# Fitting a helical minibinder to a hydrophobic surface of MazF

A surface rich in exposed phenylalanines, with arginines among them, sets a binder two chemical tasks: covering greasy rings and accommodating positive charges. This site on the endoribonuclease MazF from Actinomycetes is such a surface, and the binder facing it is a helical protein of 83 residues. All structures and binding effects described here are computed, and none has been measured.

Target sequence: MKVEPKRGDLWTLAGGGGKLTTKPRPALIITSDVFSDFDFVTVLLITTDHTEGFTRIPIPASQQTGLTEPSMIQADTIVTVLRRNLQQRCGYVTPTVLAKVREVVTAYLGFGG

Starting binder: MSEDIEKRIEKLRKEIKRKIAKFKDPLDKVIVALLLKAEAEFDFYDENYKKGDIELVDEYKEKLEKLAKEIIEEIAEEAKKNQ

Modelled complex:
């Protein structure tokens, strides 16, 4: 049975980074559920690199997120990938985190003020 | 050859503008533009990669990036106007 990706979910992407070993990378789904007809989804990449910055949003390792280590959402790393490259749902973020994501992404893209 | 790319870019621009007009949220407008860009890039790559014309693929990718930037700037300007 296949679970549909939803905005706010955390999913692993199929690896392919050209390194000696490539492990699946977690990503946050930001595509609204109304775009379910597309073969692609837009995500933000997640890293365990804790370099701070305006576009870095911390998220915890927890049962809810399914992450094994404290991590950072990279709000400036907007990637659109094939839906079939999403491998496994890890968990999800809270509405508070998703609101922060929206705020940071829109500031990064130059909206409003 | 470059004329074909320009026609594809203009067709995509029209399609993106039609689709984004249906959304109020600027973030959703950007997401649908990126989804349409990804589809167009994937289709073009699939059509041309086996022919070995890497310069043509790179040219289209470059023009898609420019188109996306222009569309995002237009969305941002429109969002400011509605404030």
């Amino acid at each position: 049975m296949k679970v549909e990706p939803k905005r706010g979910d955390l999913w692993t992407l199929a690896g392919g980074g050209g390194k000696l070993t490539t492990k699946p990378r977690p990503a946050l789904i930001i595509t609204s559920d109304v775009f379910s007809d597309f073969d692609f989804v837009t995500v933000l990449l997640i890293t365990t690199d804790h370099t701070e910055g305006f576009t870095r949003i911390p998220i915890p390792a927890s049962q809810q997120t399914g992450l094994t280590e404290p991590s950072m959402i990279q709000a400036d790393t907007i990637v659109t990938v094939l839906r079939r490259n999403l491998q496994q749902r890890c968990g999800y973020v809270t509405p508070t985190v998703l609101a922060k994501v929206r705020e940071v992404v829109t500031a990064y893209l130059g909206f409003g003020g | 050859m470059s004329e074909d790319i320009e026609k594809r870019i203009e067709k995509l621009r029209k399609e993106i503008k039609r689709k984004i007009a249906k959304f109020k949220d600027p973030l959703d407008k950007v997401i649908v533009a990126l989804l349409l860009k990804a589809e167009a890039e994937f289709d073009f790559y699939d059509e041309n990669y086996k022919k070995g014309d890497i310069e043509l693929v790179d040219e289209y990718k470059e023009k898609l990036e420019k188109l996306a930037k222009e569309i995002i700037e237009e969305i941002a300007e429109e969002a400011k106007k509605n404030q």

Each mutant carries one or more replacements in the binder and is compared with the working design, the best sequence up to that point. Replacements are carried forward only where stated.

## 1. p.Asp25His

Asp25, in a binder loop, forms a salt bridge with target Arg102. Histidine here is predicted to be harmful. The mutant cannot be placed reliably on MazF, probably because a mostly neutral ring is a poor substitute for a negative charge.

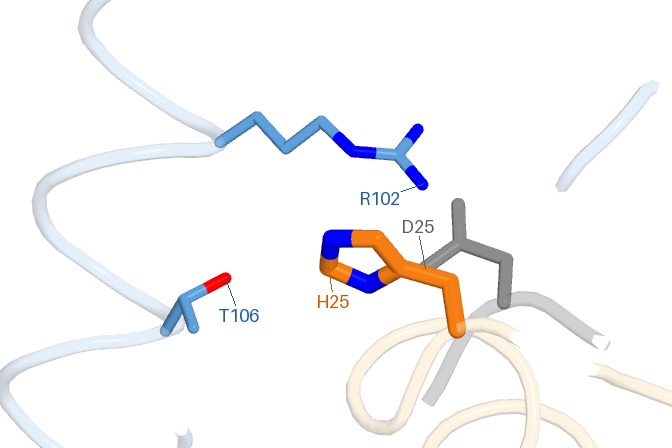
The p.Asp25His replacement, with the old side chain in gray, the new one in orange, and target Arg102 and Thr106 in blue. Each close-up shows one of several predicted models, with close polar atoms joined by dashes; the text follows the consensus of the predictions, so the two can differ.

## 2. p.Ala76Tyr

In binder helix 3, the methyl group of Ala76 rests against target Phe111. Tyrosine brings a large predicted loss. No dependable binding geometry emerges, which suggests that the ring needs more room than this spot offers.

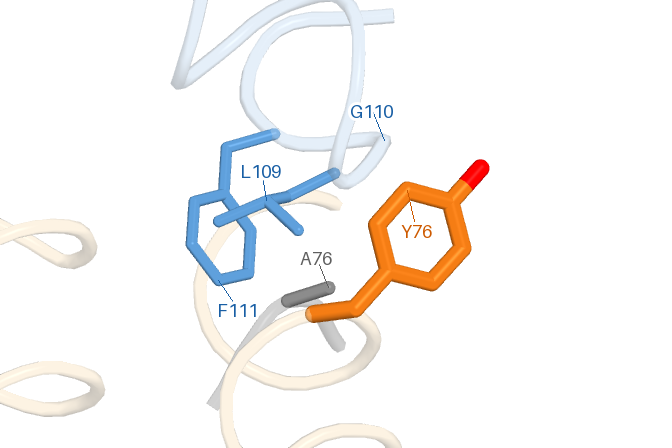
The p.Ala76Tyr replacement beside target Leu109, Gly110 and Phe111.

## 3. p.Phe42Tyr

Phe42, in binder helix 2, lies against target Phe40. With tyrosine, the mutant is more likely to bind, by the model, and becomes the working design.

Tyr42 keeps the contact with target Phe40, reaches target Leu82 and forms a hydrogen bond to target Arg84. The likely benefit is that a hydroxyl adds a polar interaction while preserving the aromatic packing.

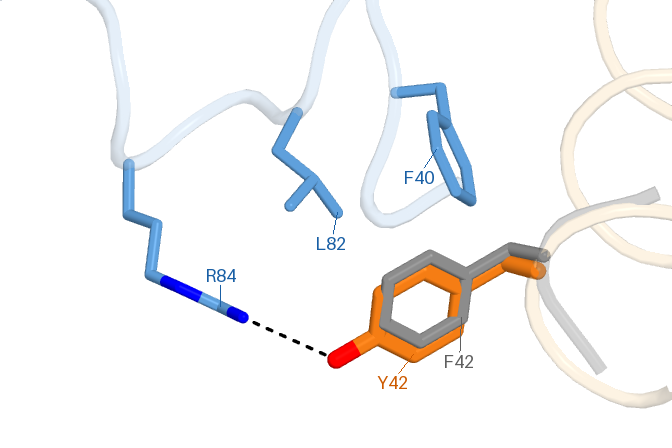
The p.Phe42Tyr replacement with target Phe40, Leu82 and Arg84.

## 4. p.Ala76Ile

Binder Ala76, next to target Phe111, now becomes a branched aliphatic residue. This is predicted to be very damaging, and the complex is left uncertain. Isoleucine is chemically well suited to an aromatic neighbour, so its bulk is the more plausible problem.

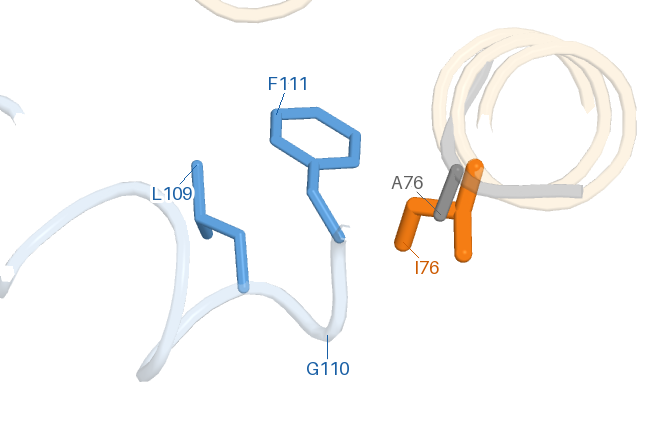
The p.Ala76Ile replacement near target Leu109, Gly110 and Phe111.

## 5. p.Phe23Trp

In the working design, loop residue Phe23 touches target Val34 and Phe35. Enlarging it to tryptophan gives a predicted loss. The indole meets the same two residues, so the contacts do not explain the result.

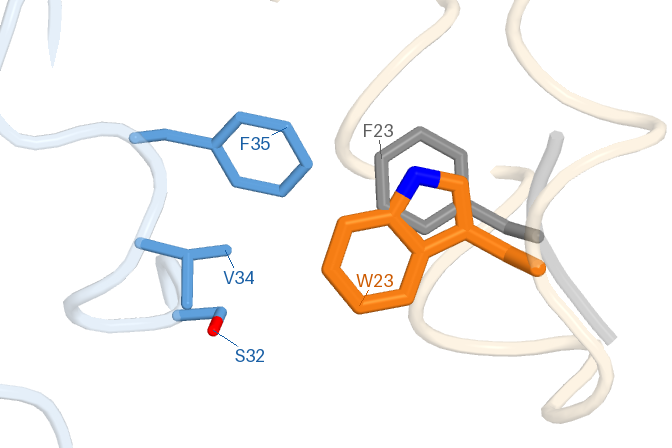
The p.Phe23Trp replacement with target Ser32, Val34 and Phe35.

## 6. p.Ala38Glu

Ala38, in binder helix 2, sits against the target's strand residues Phe40 and Thr80. The glutamate mutant is much less likely to bind, by the model, and has no convincing bound arrangement. A longer side chain may crowd this spot, and burying its charge could add to the cost.

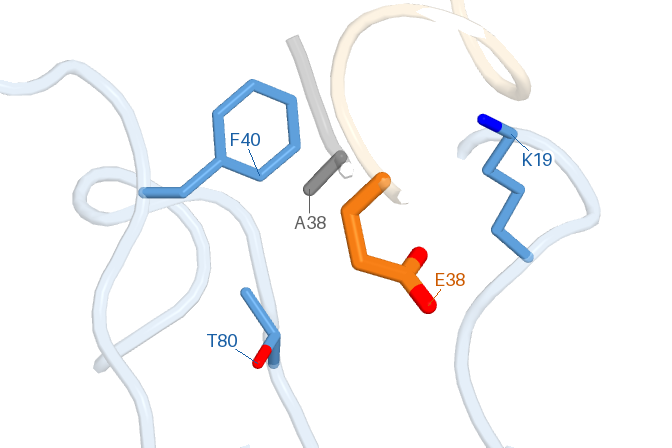
The p.Ala38Glu replacement near target Lys19, Phe40 and Thr80.

## 7. p.Leu35Met

Leu35 of binder helix 2 nestles among target Phe35, Phe38, Phe40 and Val41. Methionine is predicted to be harmful, and its contacts cannot be assigned with confidence. Both side chains are hydrophobic, so this cluster may prefer leucine's particular shape to a flexible, unbranched chain.

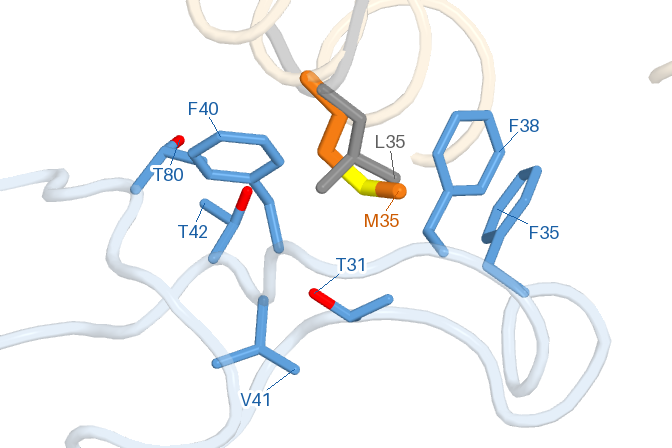
The p.Leu35Met replacement among target Phe35, Phe38, Phe40 and Val41.

## 8. p.Asp25Tyr

Tyrosine takes the place of binder Asp25, the salt-bridge partner of target Arg102. The predicted loss is large, with no trustworthy placement of the binder. Like histidine, tyrosine removes the negative charge, and its greater bulk may explain the steeper decline.

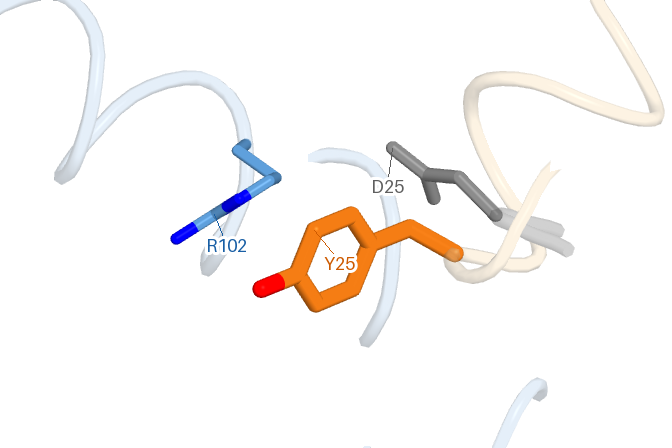
The p.Asp25Tyr replacement beside target Arg102.

## 9. p.Ala38Val

Valine adds two methyl groups to binder Ala38, where it meets target Phe40 and Thr80. The replacement is predicted to be strongly damaging and leaves the binding geometry unresolved. Since uncharged valine fares poorly just as glutamate does, limited space is the simplest inference.

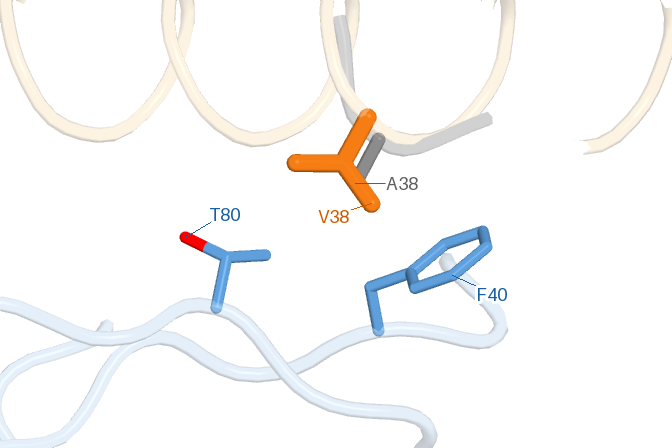
The p.Ala38Val replacement with target Phe40 and Thr80.

## 10. p.Phe23Ser/p.Ile31Arg

Binder loop residue Phe23 covers target Val34 and Phe35, while Ile31 of binder helix 2 contacts target Ile30, Thr31 and Phe35. With serine and arginine in their places, binding is far less likely, by the model.

No reliable complex is obtained. Both replacements make the surroundings of target Phe35 more polar and probably strip away hydrophobic cover, but their effects cannot be separated.

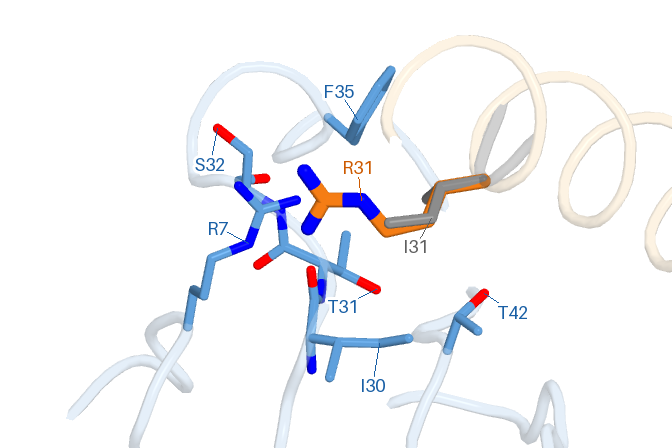
The p.Ile31Arg replacement, with the mutant laid onto the earlier design's pose, near target Arg7, Ile30, Thr31 and Phe35.

## 11. p.Leu27Val/p.Tyr42Lys

Both positions belong to binder helix 2. Leu27 only grazes target Arg102, Val105, Thr106, Leu109 and Phe111, whereas Tyr42 contacts target Phe40 and Leu82 and hydrogen-bonds to target Arg84. The pair is predicted to be very harmful, and the binder's position becomes doubtful.

Lysine removes an aromatic ring and may put a positive charge near the target's Arg84. That is a plausible cause, although valine, a weaker helix former than leucine, may contribute.

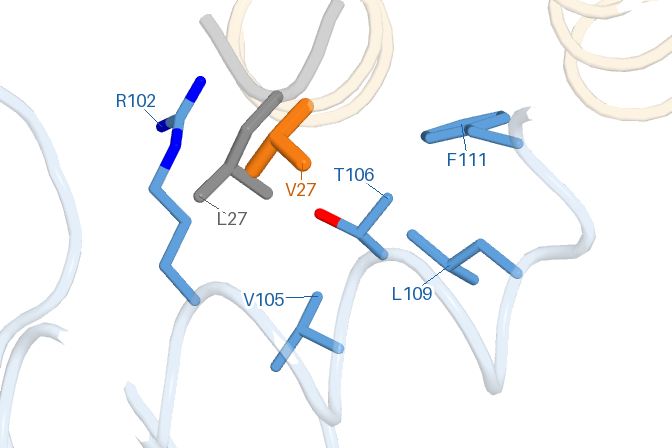
The p.Leu27Val replacement with target Arg102, Val105, Thr106, Leu109 and Phe111.

## 12. p.Leu35Pro

Proline replaces binder Leu35 amid target Phe35, Phe38, Phe40 and Val41. The result is a large predicted loss, without a well-defined complex. Proline lacks both leucine's reach and a backbone amide hydrogen, so it probably underfills the cluster and distorts helix 2.

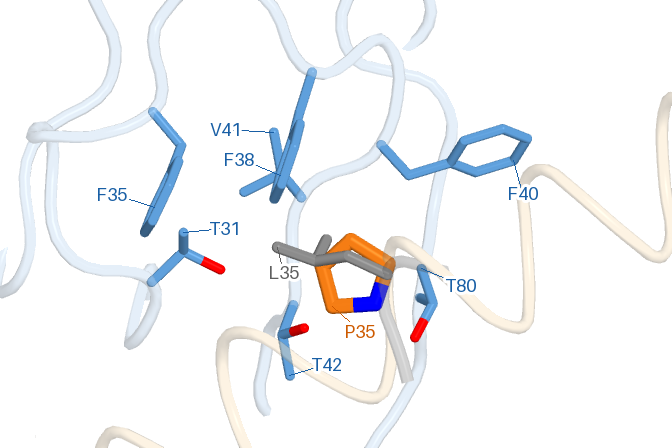
The p.Leu35Pro replacement among target Phe35, Phe38, Phe40 and Val41.

## 13. p.Asp28Ser

Asp28, in binder helix 2, makes a salt bridge to target Arg7 and also touches target Phe35. Serine is predicted to be highly damaging, and the model settles on no clear placement. A short, neutral hydroxyl presumably cannot stand in for a carboxylate paired with arginine.

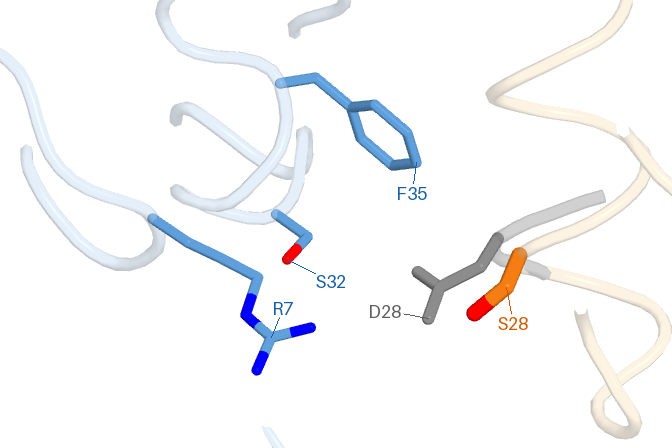
The p.Asp28Ser replacement near target Arg7, Ser32 and Phe35.

## 14. p.Leu36Val

Leu36, in binder helix 2, leans on target Phe38. Valine is predicted to be tolerated, with essentially no change, and the working design keeps leucine. Val36 still reaches the same ring, which suggests that this contact is undemanding about side-chain length.

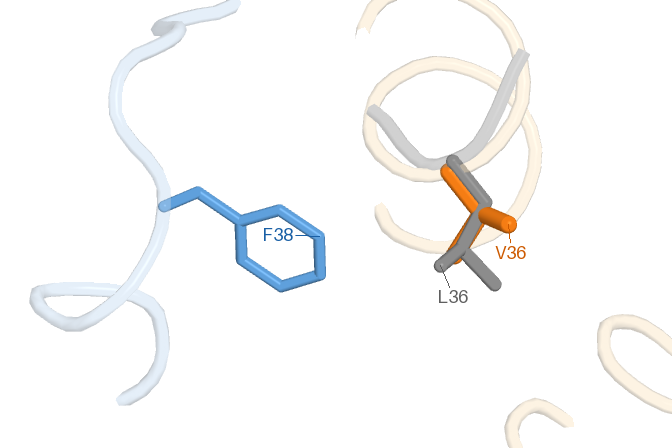
The p.Leu36Val replacement beside target Phe38.

## 15. p.Ile75Ser

Ile75, in binder helix 3, lies against target Phe111. Serine produces a large predicted gain, and this mutant becomes the working design.

Ser75 still touches target Phe111, and neighbouring binder Ala76 gains a contact with target Gly110. A smaller side chain may let helix 3 settle closer to the target's terminal loop. Close fit can matter more than hydrophobic character, even beside an aromatic ring.

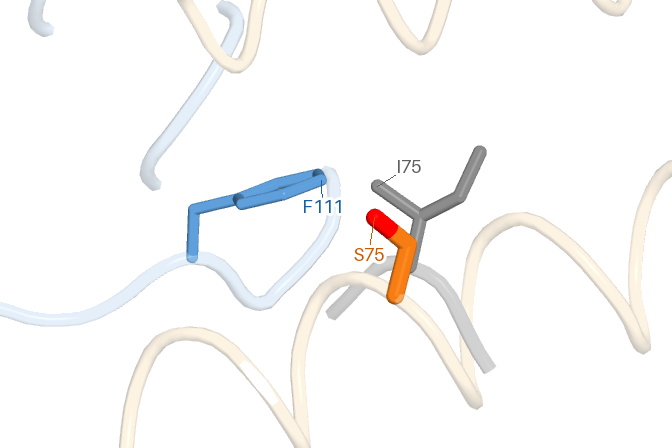
The p.Ile75Ser replacement beside target Phe111.

## 16. p.Leu35Val

Valine shortens binder Leu35, which spans target Phe35, Phe38, Phe40 and Val41. By the model, this mutant is much less likely to bind.

Val35 retains only target Phe38, and binder Asp28 loses its contact with target Phe35. Valine seems too short to fill the cluster. The same exchange is predicted to be harmless at binder position 36, so how conservative a replacement is depends on its surroundings.

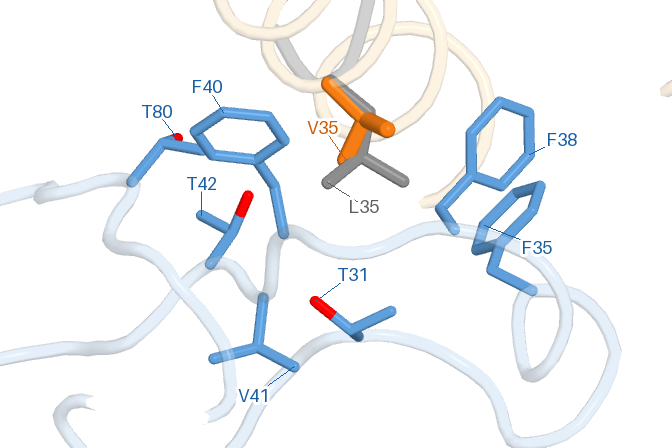
The p.Leu35Val replacement with target Phe35, Phe38, Phe40 and Val41.

## 17. p.Val32Ile/p.Ala76Gln

Val32 in binder helix 2 touches target Phe35, and Ala76 in binder helix 3 now meets target Gly110 and Phe111. Enlarging both brings a large predicted loss and no credible bound structure. Crowding by glutamine would fit the earlier mutants at position 76, but a contribution from isoleucine cannot be excluded.

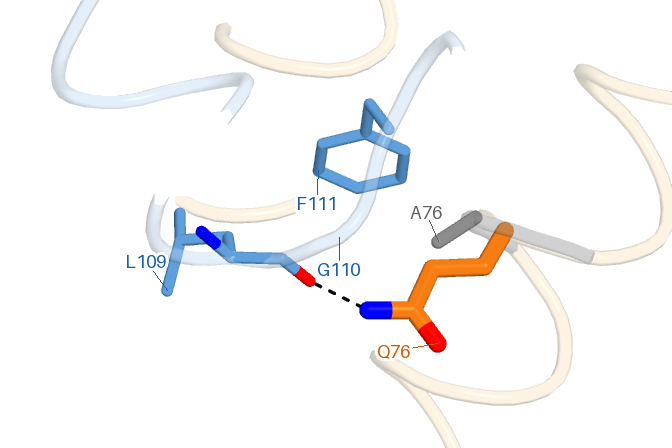
The p.Ala76Gln replacement near target Leu109, Gly110 and Phe111.

## 18. p.Ala76Met

Here binder Ala76 alone changes, presenting a flexible hydrophobic chain to target Gly110 and Phe111. Methionine is predicted to be very harmful, and its contacts remain uncertain. Apparently even a side chain that bends readily cannot fit the space that alanine occupies.

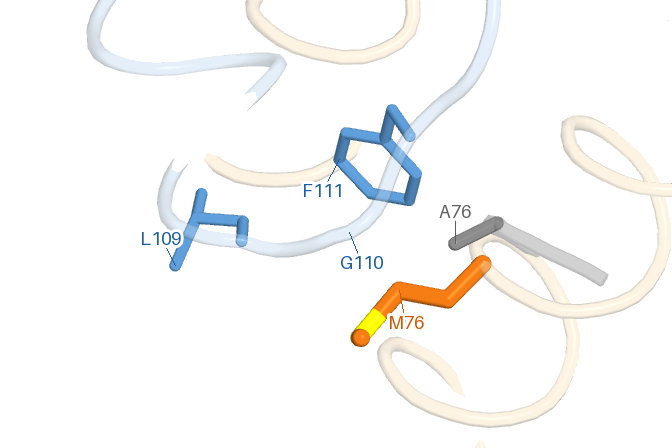
The p.Ala76Met replacement with target Leu109, Gly110 and Phe111.

## 19. p.Ala21Lys/p.Lys80Arg

Ala21, in binder helix 1, has no consistent contact with MazF, while Lys80, in binder helix 3, hydrogen-bonds to the backbone of target Gly110. Together the replacements are predicted to be helpful, and both enter the working design.

Lys21 likewise finds no lasting partner on the target. Arg80 keeps the bond to target Gly110, and binder Gln83 gains one to the backbone of target Phe111. Arginine may position the binder's end more favourably, or lysine may act indirectly through helix 1, but neither can be credited alone.

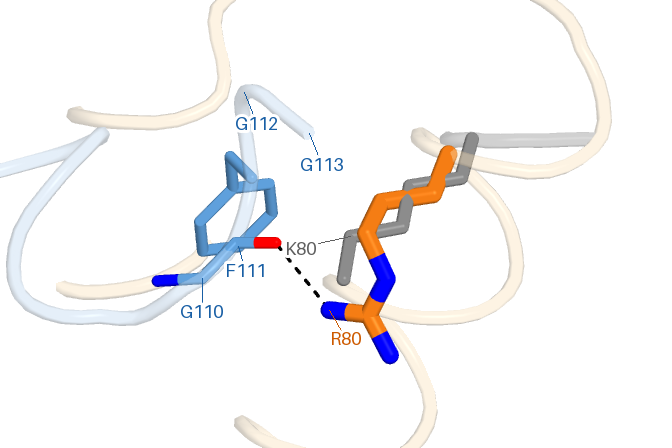
The p.Lys80Arg replacement alongside target Gly110, Phe111, Gly112 and Gly113.

## The resulting design

The best design overall carries p.Ala21Lys/p.Phe42Tyr/p.Ile75Ser/p.Lys80Arg. By the model, it is far more likely to bind than the starting binder, and its interface is predicted with confidence.

Final binder: MSEDIEKRIEKLRKEIKRKIKKFKDPLDKVIVALLLKAEAEYDFYDENYKKGDIELVDEYKEKLEKLAKEIIEESAEEARKNQ

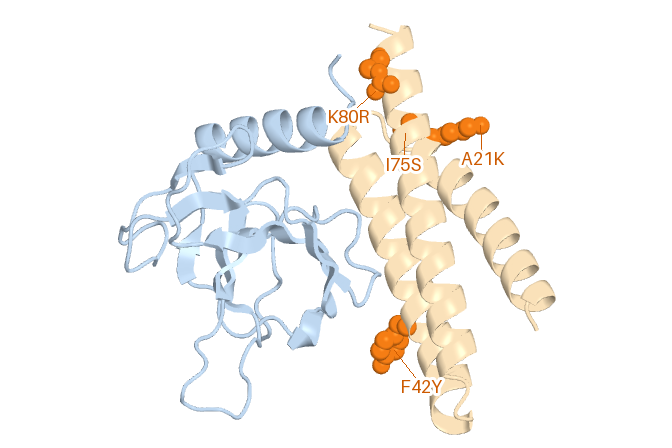
The whole final complex, with the target in pale blue, the binder in pale orange and the side chains that differ from the start as orange spheres.

## What this target wants from a binder

Along binder helix 2, the predictions favour closely fitted hydrophobic side chains over target Phe35, Phe38 and Phe40. Binder Leu35 is central and is preferred to methionine, valine and proline, while position 36 accepts leucine or valine. Binder Phe23 and Ile31 appear worth keeping, although Ile31 is changed only as part of a pair. Tyrosine is favoured at binder position 42, where it still contacts target Phe40 and Leu82 in the final complex, though its hydrogen bond to target Arg84 is no longer evident.

The predictions also favour two acidic anchors: binder Asp25 opposite target Arg102, and binder Asp28 opposite target Arg7. Around target Gly110 and Phe111, they favour the binder's small Ser75 and Ala76, with its Arg80 and Gln83 offering hydrogen bonds to the target backbone.

The changes to avoid, by these predictions, are enlarging binder Ala38 or Ala76, removing the charge of either anchoring aspartate, and reshaping the leucine that fills the target's aromatic cluster.